Nanobody substitutions against a DUF7344 domain-containing protein from Halobacteria

Target sequence: MREDASRMAEDTWESLLTAISDPYRRQLLVALLDHNPQDDADLDPLDVVAETERESTVLESELVHNHLPKLDAMEIIRWDRDSGEISTGPEWDEVAPILELIHDHREDLPDGWL

Starting nanobody, numbered sequentially along the chain: QVQLQESGGGLVQAGGSLRLSCAASGQISSNYSMGWFRQAPGKEREFVALIGAGTSRTYYADSVQGRFTISRDNAETTVYLQMNSLKPEDTAVYYCAATNSINTVKQERYHYWGQGTQVTVSS

All structures and binding effects here are computed estimates, and none has been tested experimentally.

1. What happens when Gly54 in the nanobody's CDR2 changes to Ser? The variant ranks lower than the starting design, which remains the current lead. Gly54 only grazes the target's Asp93, Ala96 and Pro97, and with Ser the complex cannot be modelled reliably. There may be little room for a side chain here.

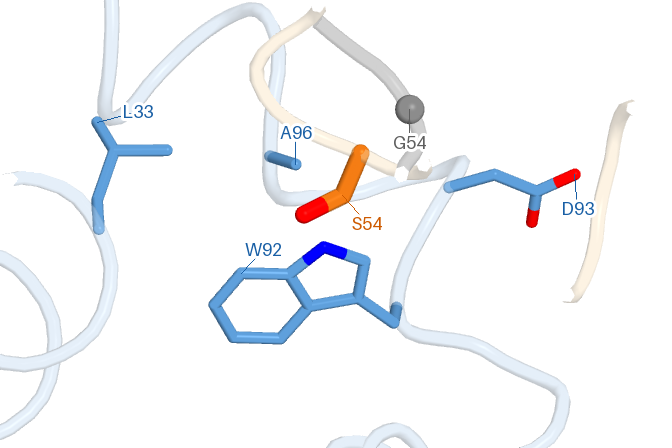
Gly54 to Ser, overlaid on the earlier pose near target Trp92, Asp93 and Ala96, with the old side chain gray, the new one orange and target residues blue. Throughout, dashed lines are the polar contacts of just the one model drawn; the text follows the consensus of the predictions, so the two can differ.

2. How does Arg57 to Thr in CDR2 fare together with Asn100 to His in CDR3? The pair comes out behind in the prediction. Arg57 rests against target Leu33 and forms a salt bridge with Asp34, while Asn100 hydrogen-bonds through its backbone to target Thr88. The variant has no dependable pose, and either substitution could be responsible.

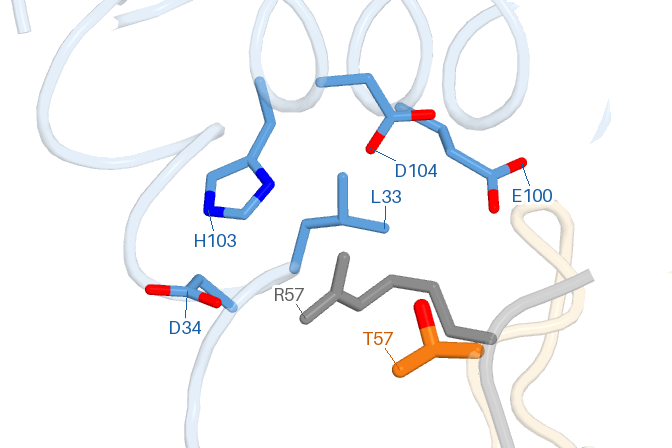
Arg57 to Thr, overlaid on the earlier pose near target Leu33 and Asp34.

3. What does Val105 to Asn in CDR3 do? The modelled interaction gets stronger, and this variant becomes the current lead. Val simply lies against the target's Pro37 and Gln38. Asn keeps the Pro37 contact and adds hydrogen bonds to that residue's backbone and to Gln38. An amide seems to suit this loop's polar groups, even though the nanobody's Tyr60 loses its bond to Gln38.

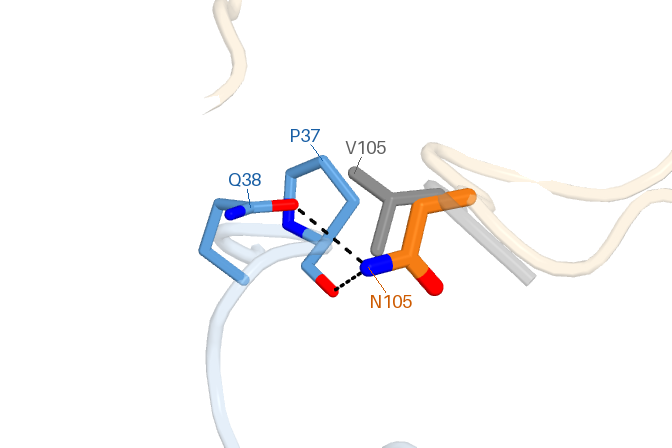
Val105 to Asn, with target Pro37 and Gln38.

4. With Asn105 in place, what is the effect of Gly54 to Ser? It again ranks lower. This time Ser54 can be placed, pressing against target Asp93, but the nanobody's neighboring Thr55 loses contact with target Glu100. Even a small side chain appears to disturb how CDR2 sits on this helix.

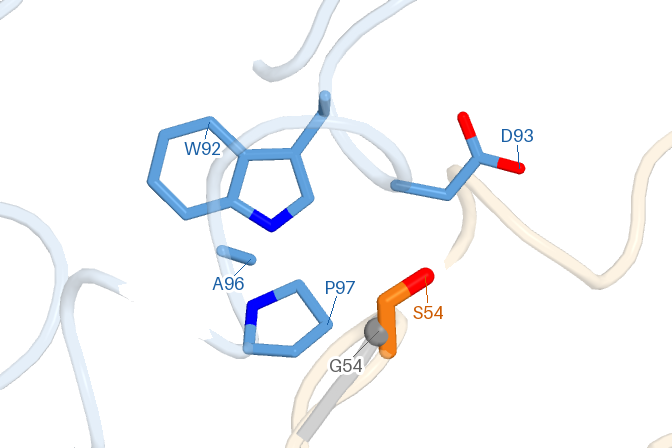
Gly54 to Ser, with target Asp93, Ala96 and Pro97.

5. How does Arg57 to Phe compare? Predicted binding is about the same, so the current lead stays. Phe gives up Arg's salt bridges to target Asp34 and Asp104, along with contacts to Leu33 and Glu100, and leans on Pro37 instead. The nanobody's Tyr59 also gains a hydrogen bond to target Gln38, and its Lys106 a salt bridge to target Asp40, so gains may offset losses.

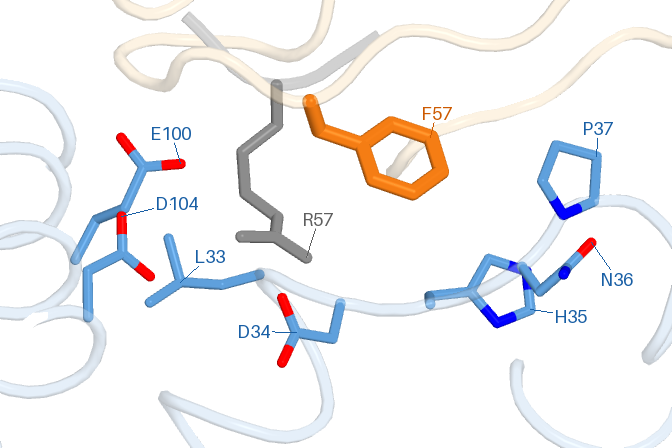
Arg57 to Phe, with target Leu33, Asp34, Pro37 and Asp104.

6. What follows from Ile102 to Phe in CDR3? This substitution is expected to enhance affinity and joins Asn105 in the current lead. Ile touches the target's Leu32, Ile86, Ser87 and Thr88. Phe retains these and also reaches Ile77 and Trp92, so the larger ring probably fills a mostly hydrophobic pocket more completely.

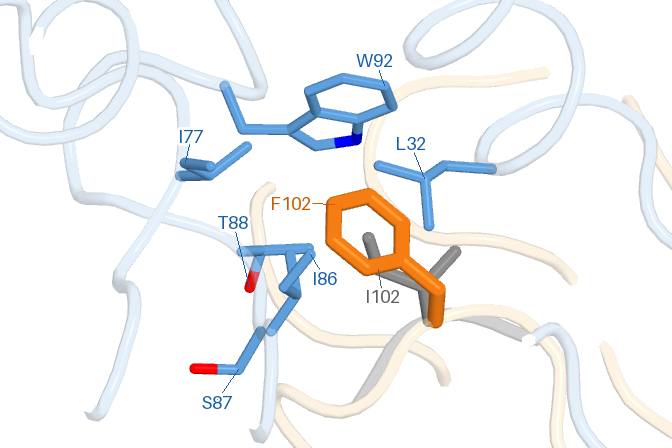
Ile102 to Phe, with target Leu32, Ile77, Ile86 and Trp92.

7. What about Asn31 to Gly in CDR1 with Thr104 to Val in CDR3? The variant falls far behind in the prediction. Gly31 makes backbone hydrogen bonds to target Thr88 and Asp93, but lacks Asn's side-chain bond to the Gly89 backbone. Val104 meets target Glu85, whereas Thr only brushed Pro37 and Asp42. Losing an anchoring amide and placing a nonpolar group against an acid could both be costly, but their effects cannot be separated.

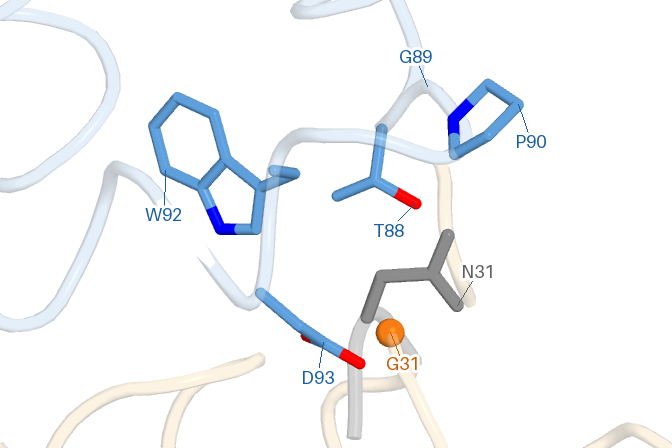
Asn31 to Gly, with target Thr88, Gly89 and Asp93.

8. What results from Tyr59 to Phe in CDR2 plus Arg109 to Lys in CDR3? The pair comes out ahead in the prediction, and both are carried into the current lead. Phe59 loses the hydroxyl's bond to the target's His35 backbone but extends its contact along His35, Asn36 and Pro37 to include Asp34. Lys109 keeps the salt bridge to target Glu85 and drops the one to Asp42. The nanobody's Asn31 also gains hydrogen bonds to target Thr88. Neither substitution can be credited alone.

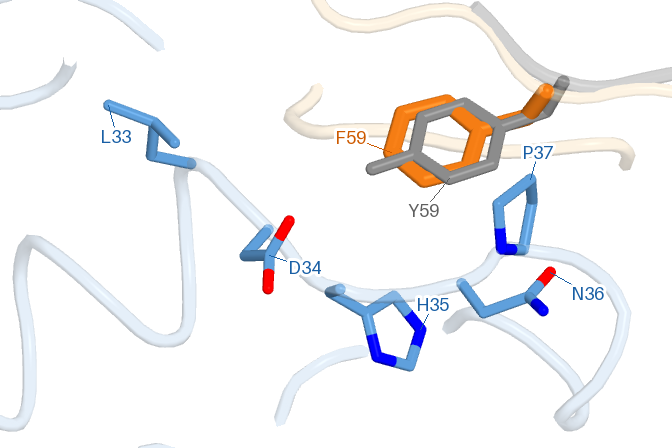
Tyr59 to Phe, with target Asp34, His35, Asn36 and Pro37.

9. In this new background, what does Phe102 to Ile do? The modelled interaction gets weaker. Ile still touches target Leu32, Ser87 and Thr88, but no longer Ile77, Ile86 or Trp92. This supports the inference that the ring's reach into the pocket matters.

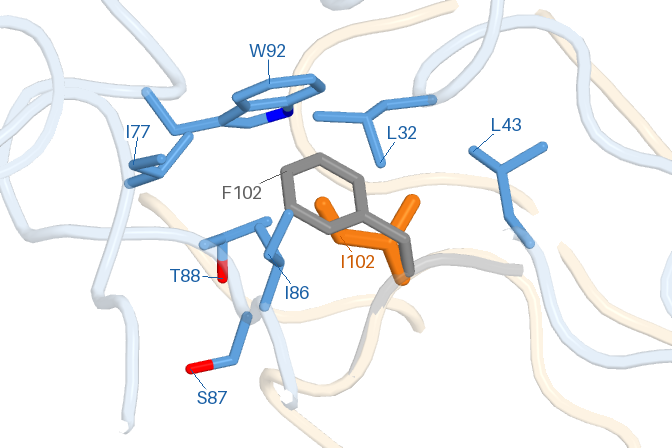
Phe102 to Ile, with target Leu32, Ile77, Ile86 and Trp92.

10. How do Gly54 to Pro and Thr104 to Glu perform together? They rank far lower. Pro54 presses on target Asp93, Ala96 and Pro97, while the nanobody's Ala53 and Ser56 lose backbone hydrogen bonds to target Trp92 and Glu100, respectively. Glu104, like Thr, only skims target Pro37. A distorted CDR2 is a plausible cause, though an added negative charge near an acidic target may contribute.

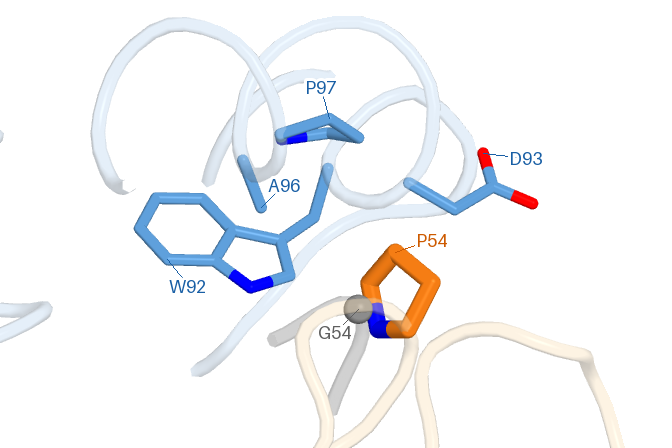
Gly54 to Pro, with target Trp92, Asp93, Ala96 and Pro97.

11. What is the effect of Ser30 to Asp in CDR1? The ranking is essentially unchanged, and the current lead keeps Ser. Ser hydrogen-bonds to target Asp93, whereas Asp stays in contact but brings a like charge close to it. That would ordinarily be unfavorable, so the contacts do not explain the tolerance.

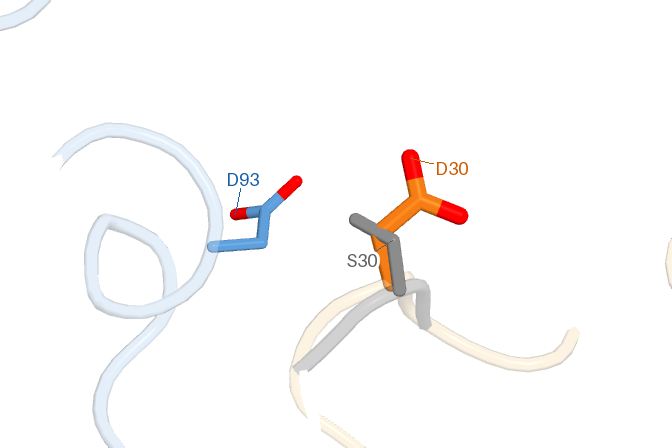
Ser30 to Asp, with target Asp93.

12. And Ser30 to Tyr combined with Ser101 to Pro in CDR3? This combination is expected to reduce affinity. Tyr30 loses the hydrogen bond to target Asp93 and hardly meets it. Pro101 only brushes the target's Glu85 to Ser87 strand, where Ser also made little contact. The nanobody's Asn31 shifts away from target Thr88 and Gly89 toward Pro90 and Asp93. Since Asp30 was tolerated, that shift or Pro's rigidity may matter more than the lost Ser30 bond.

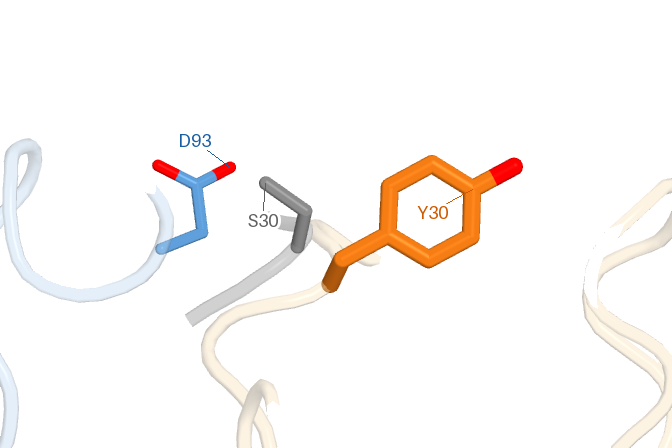
Ser30 to Tyr, with target Asp93.

13. What happens with Phe102 to Gly? The variant ranks far lower, and its placement on the target is uncertain. Gly has no side chain to put among target Leu32, Ile77, Ile86 and Trp92. The ordering of Phe, then Ile, then Gly suggests that filling this pocket anchors the complex.

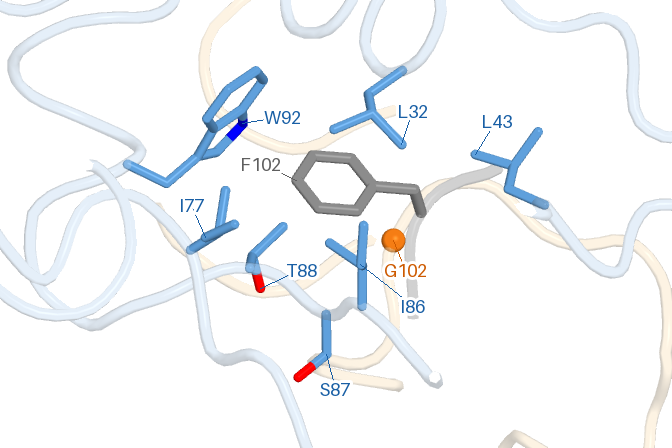
Phe102 to Gly, overlaid on the earlier pose near target Leu32, Ile77 and Trp92.

14. How does Asn103 to Ser in CDR3 fare? It comes out behind in the prediction. Asn hydrogen-bonds to the target backbone at Leu32, Leu33 and His35, where a helix gives way to a loop. Ser keeps only the His35 bond and rests against that residue, probably because a short hydroxyl cannot span the same backbone groups as an amide.

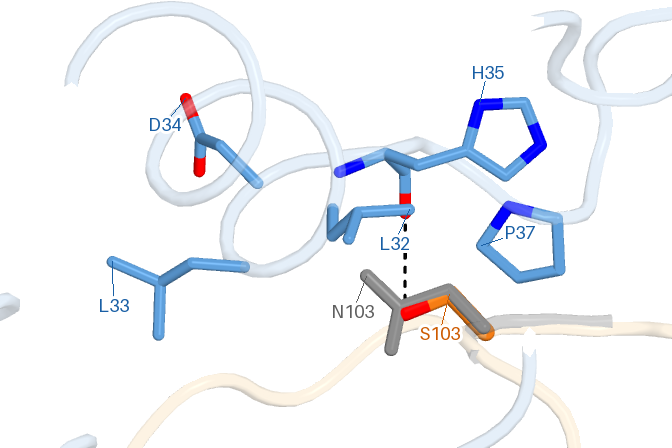
Asn103 to Ser, with target Leu32, Leu33 and His35.

15. What comes of pairing Arg57 to Gln with Phe102 to Ile? The modelled interaction weakens. Gln57 stays against target Leu33 but cannot form Arg's salt bridges to Asp34, Glu100 and Asp104. Ile102 again falls short of target Ile77 and Trp92. Because Ile102 alone already ranks lower, this result does not establish a cost for losing the charge.

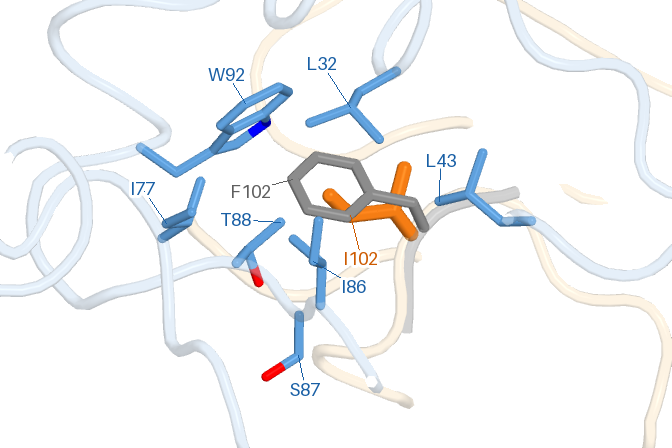
Phe102 to Ile, with target Leu32, Ile77 and Trp92.

16. What do Gly54 to Arg and Asn103 to Tyr do together? They are expected to reduce affinity sharply. Arg54 lies against target Asp93 and Pro97, and the nanobody's Ala53 loses its backbone bond to target Trp92. Tyr103 touches target Leu33, His35 and Pro37 but makes none of Asn's hydrogen bonds. Both positions also fared poorly with Ser, so each substitution may contribute.

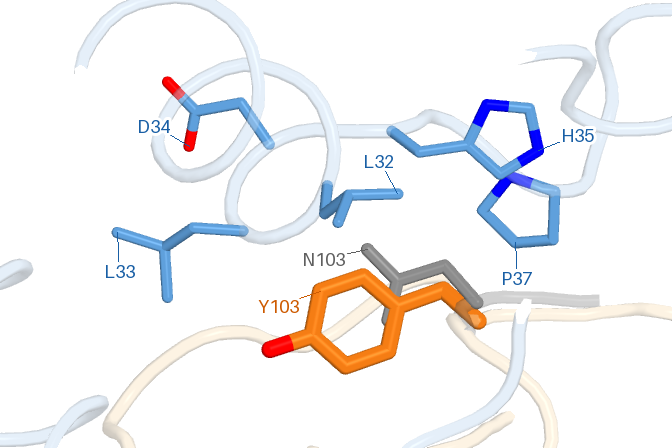
Asn103 to Tyr, with target Leu32, Leu33, His35 and Pro37.

17. How does Ser101 to Trp fare alongside Phe102 to Ile? The variant ends up far behind in the prediction. Trp101 lies on target Glu85 and Ser87, where Ser only grazed Ser87, while Ile102 loses target Ile77, Ile86 and Trp92. The drop exceeds that for Ile102 alone, suggesting that bulk at position 101 adds a penalty despite the extra contact.

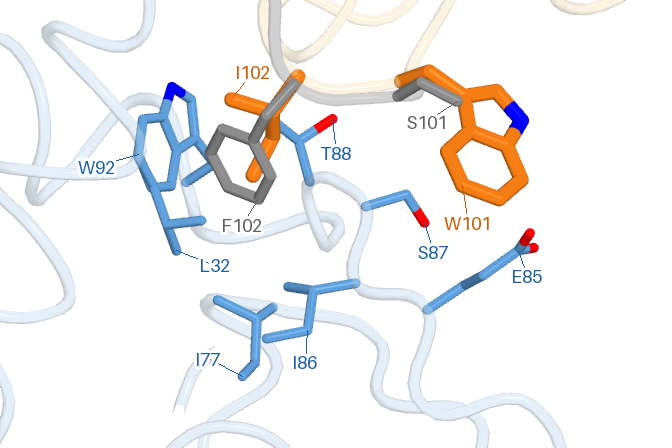
Ser101 to Trp and Phe102 to Ile, with target Ile77, Glu85, Ser87 and Trp92.

The best design overall is variant 8, carrying Tyr59 to Phe, Ile102 to Phe, Val105 to Asn and Arg109 to Lys. It ranks far higher than the starting design, and its interface is predicted with confidence.

Its sequence is: QVQLQESGGGLVQAGGSLRLSCAASGQISSNYSMGWFRQAPGKEREFVALIGAGTSRTFYADSVQGRFTISRDNAETTVYLQMNSLKPEDTAVYYCAATNSFNTNKQEKYHYWGQGTQVTVSS

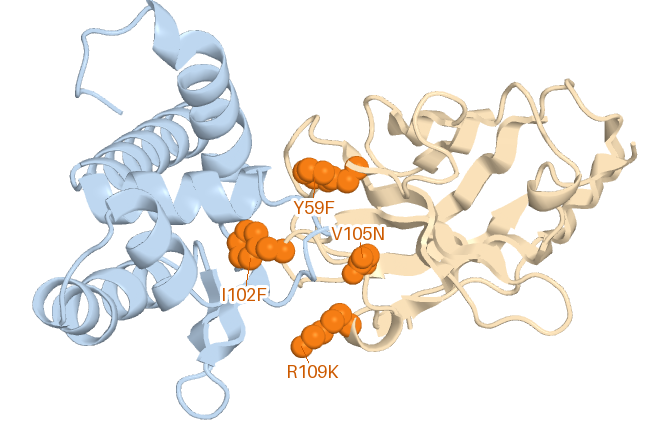
The final complex, with the target pale blue, the nanobody pale orange and side chains that differ from the start as orange spheres.

For this target, the predictions favor an aromatic ring at nanobody position 102, filling the pocket around target Leu32, Ile77, Ile86 and Trp92. They also favor amides that meet the target's backbone: Asn103 at Leu32, Leu33 and His35, and Asn105 at Pro37. The nanobody's Asn31 and Asn100 hold target Thr88, though each was changed only as part of a pair.

Phe59 along the target's Asp34 to Pro37 stretch and Lys109 opposite its Glu85 are favored as a combination. The nanobody's Arg57 and Lys106 complement the acidic surface, but Phe scores about as well at position 57, and position 30 accepts either Ser or Asp.

The models favor keeping Gly54, which appears to let CDR2 settle against target Trp92 and Glu100. They argue against a side chain there, a smaller residue at 102, replacing the amide at 103 and, less directly, bulk at 101.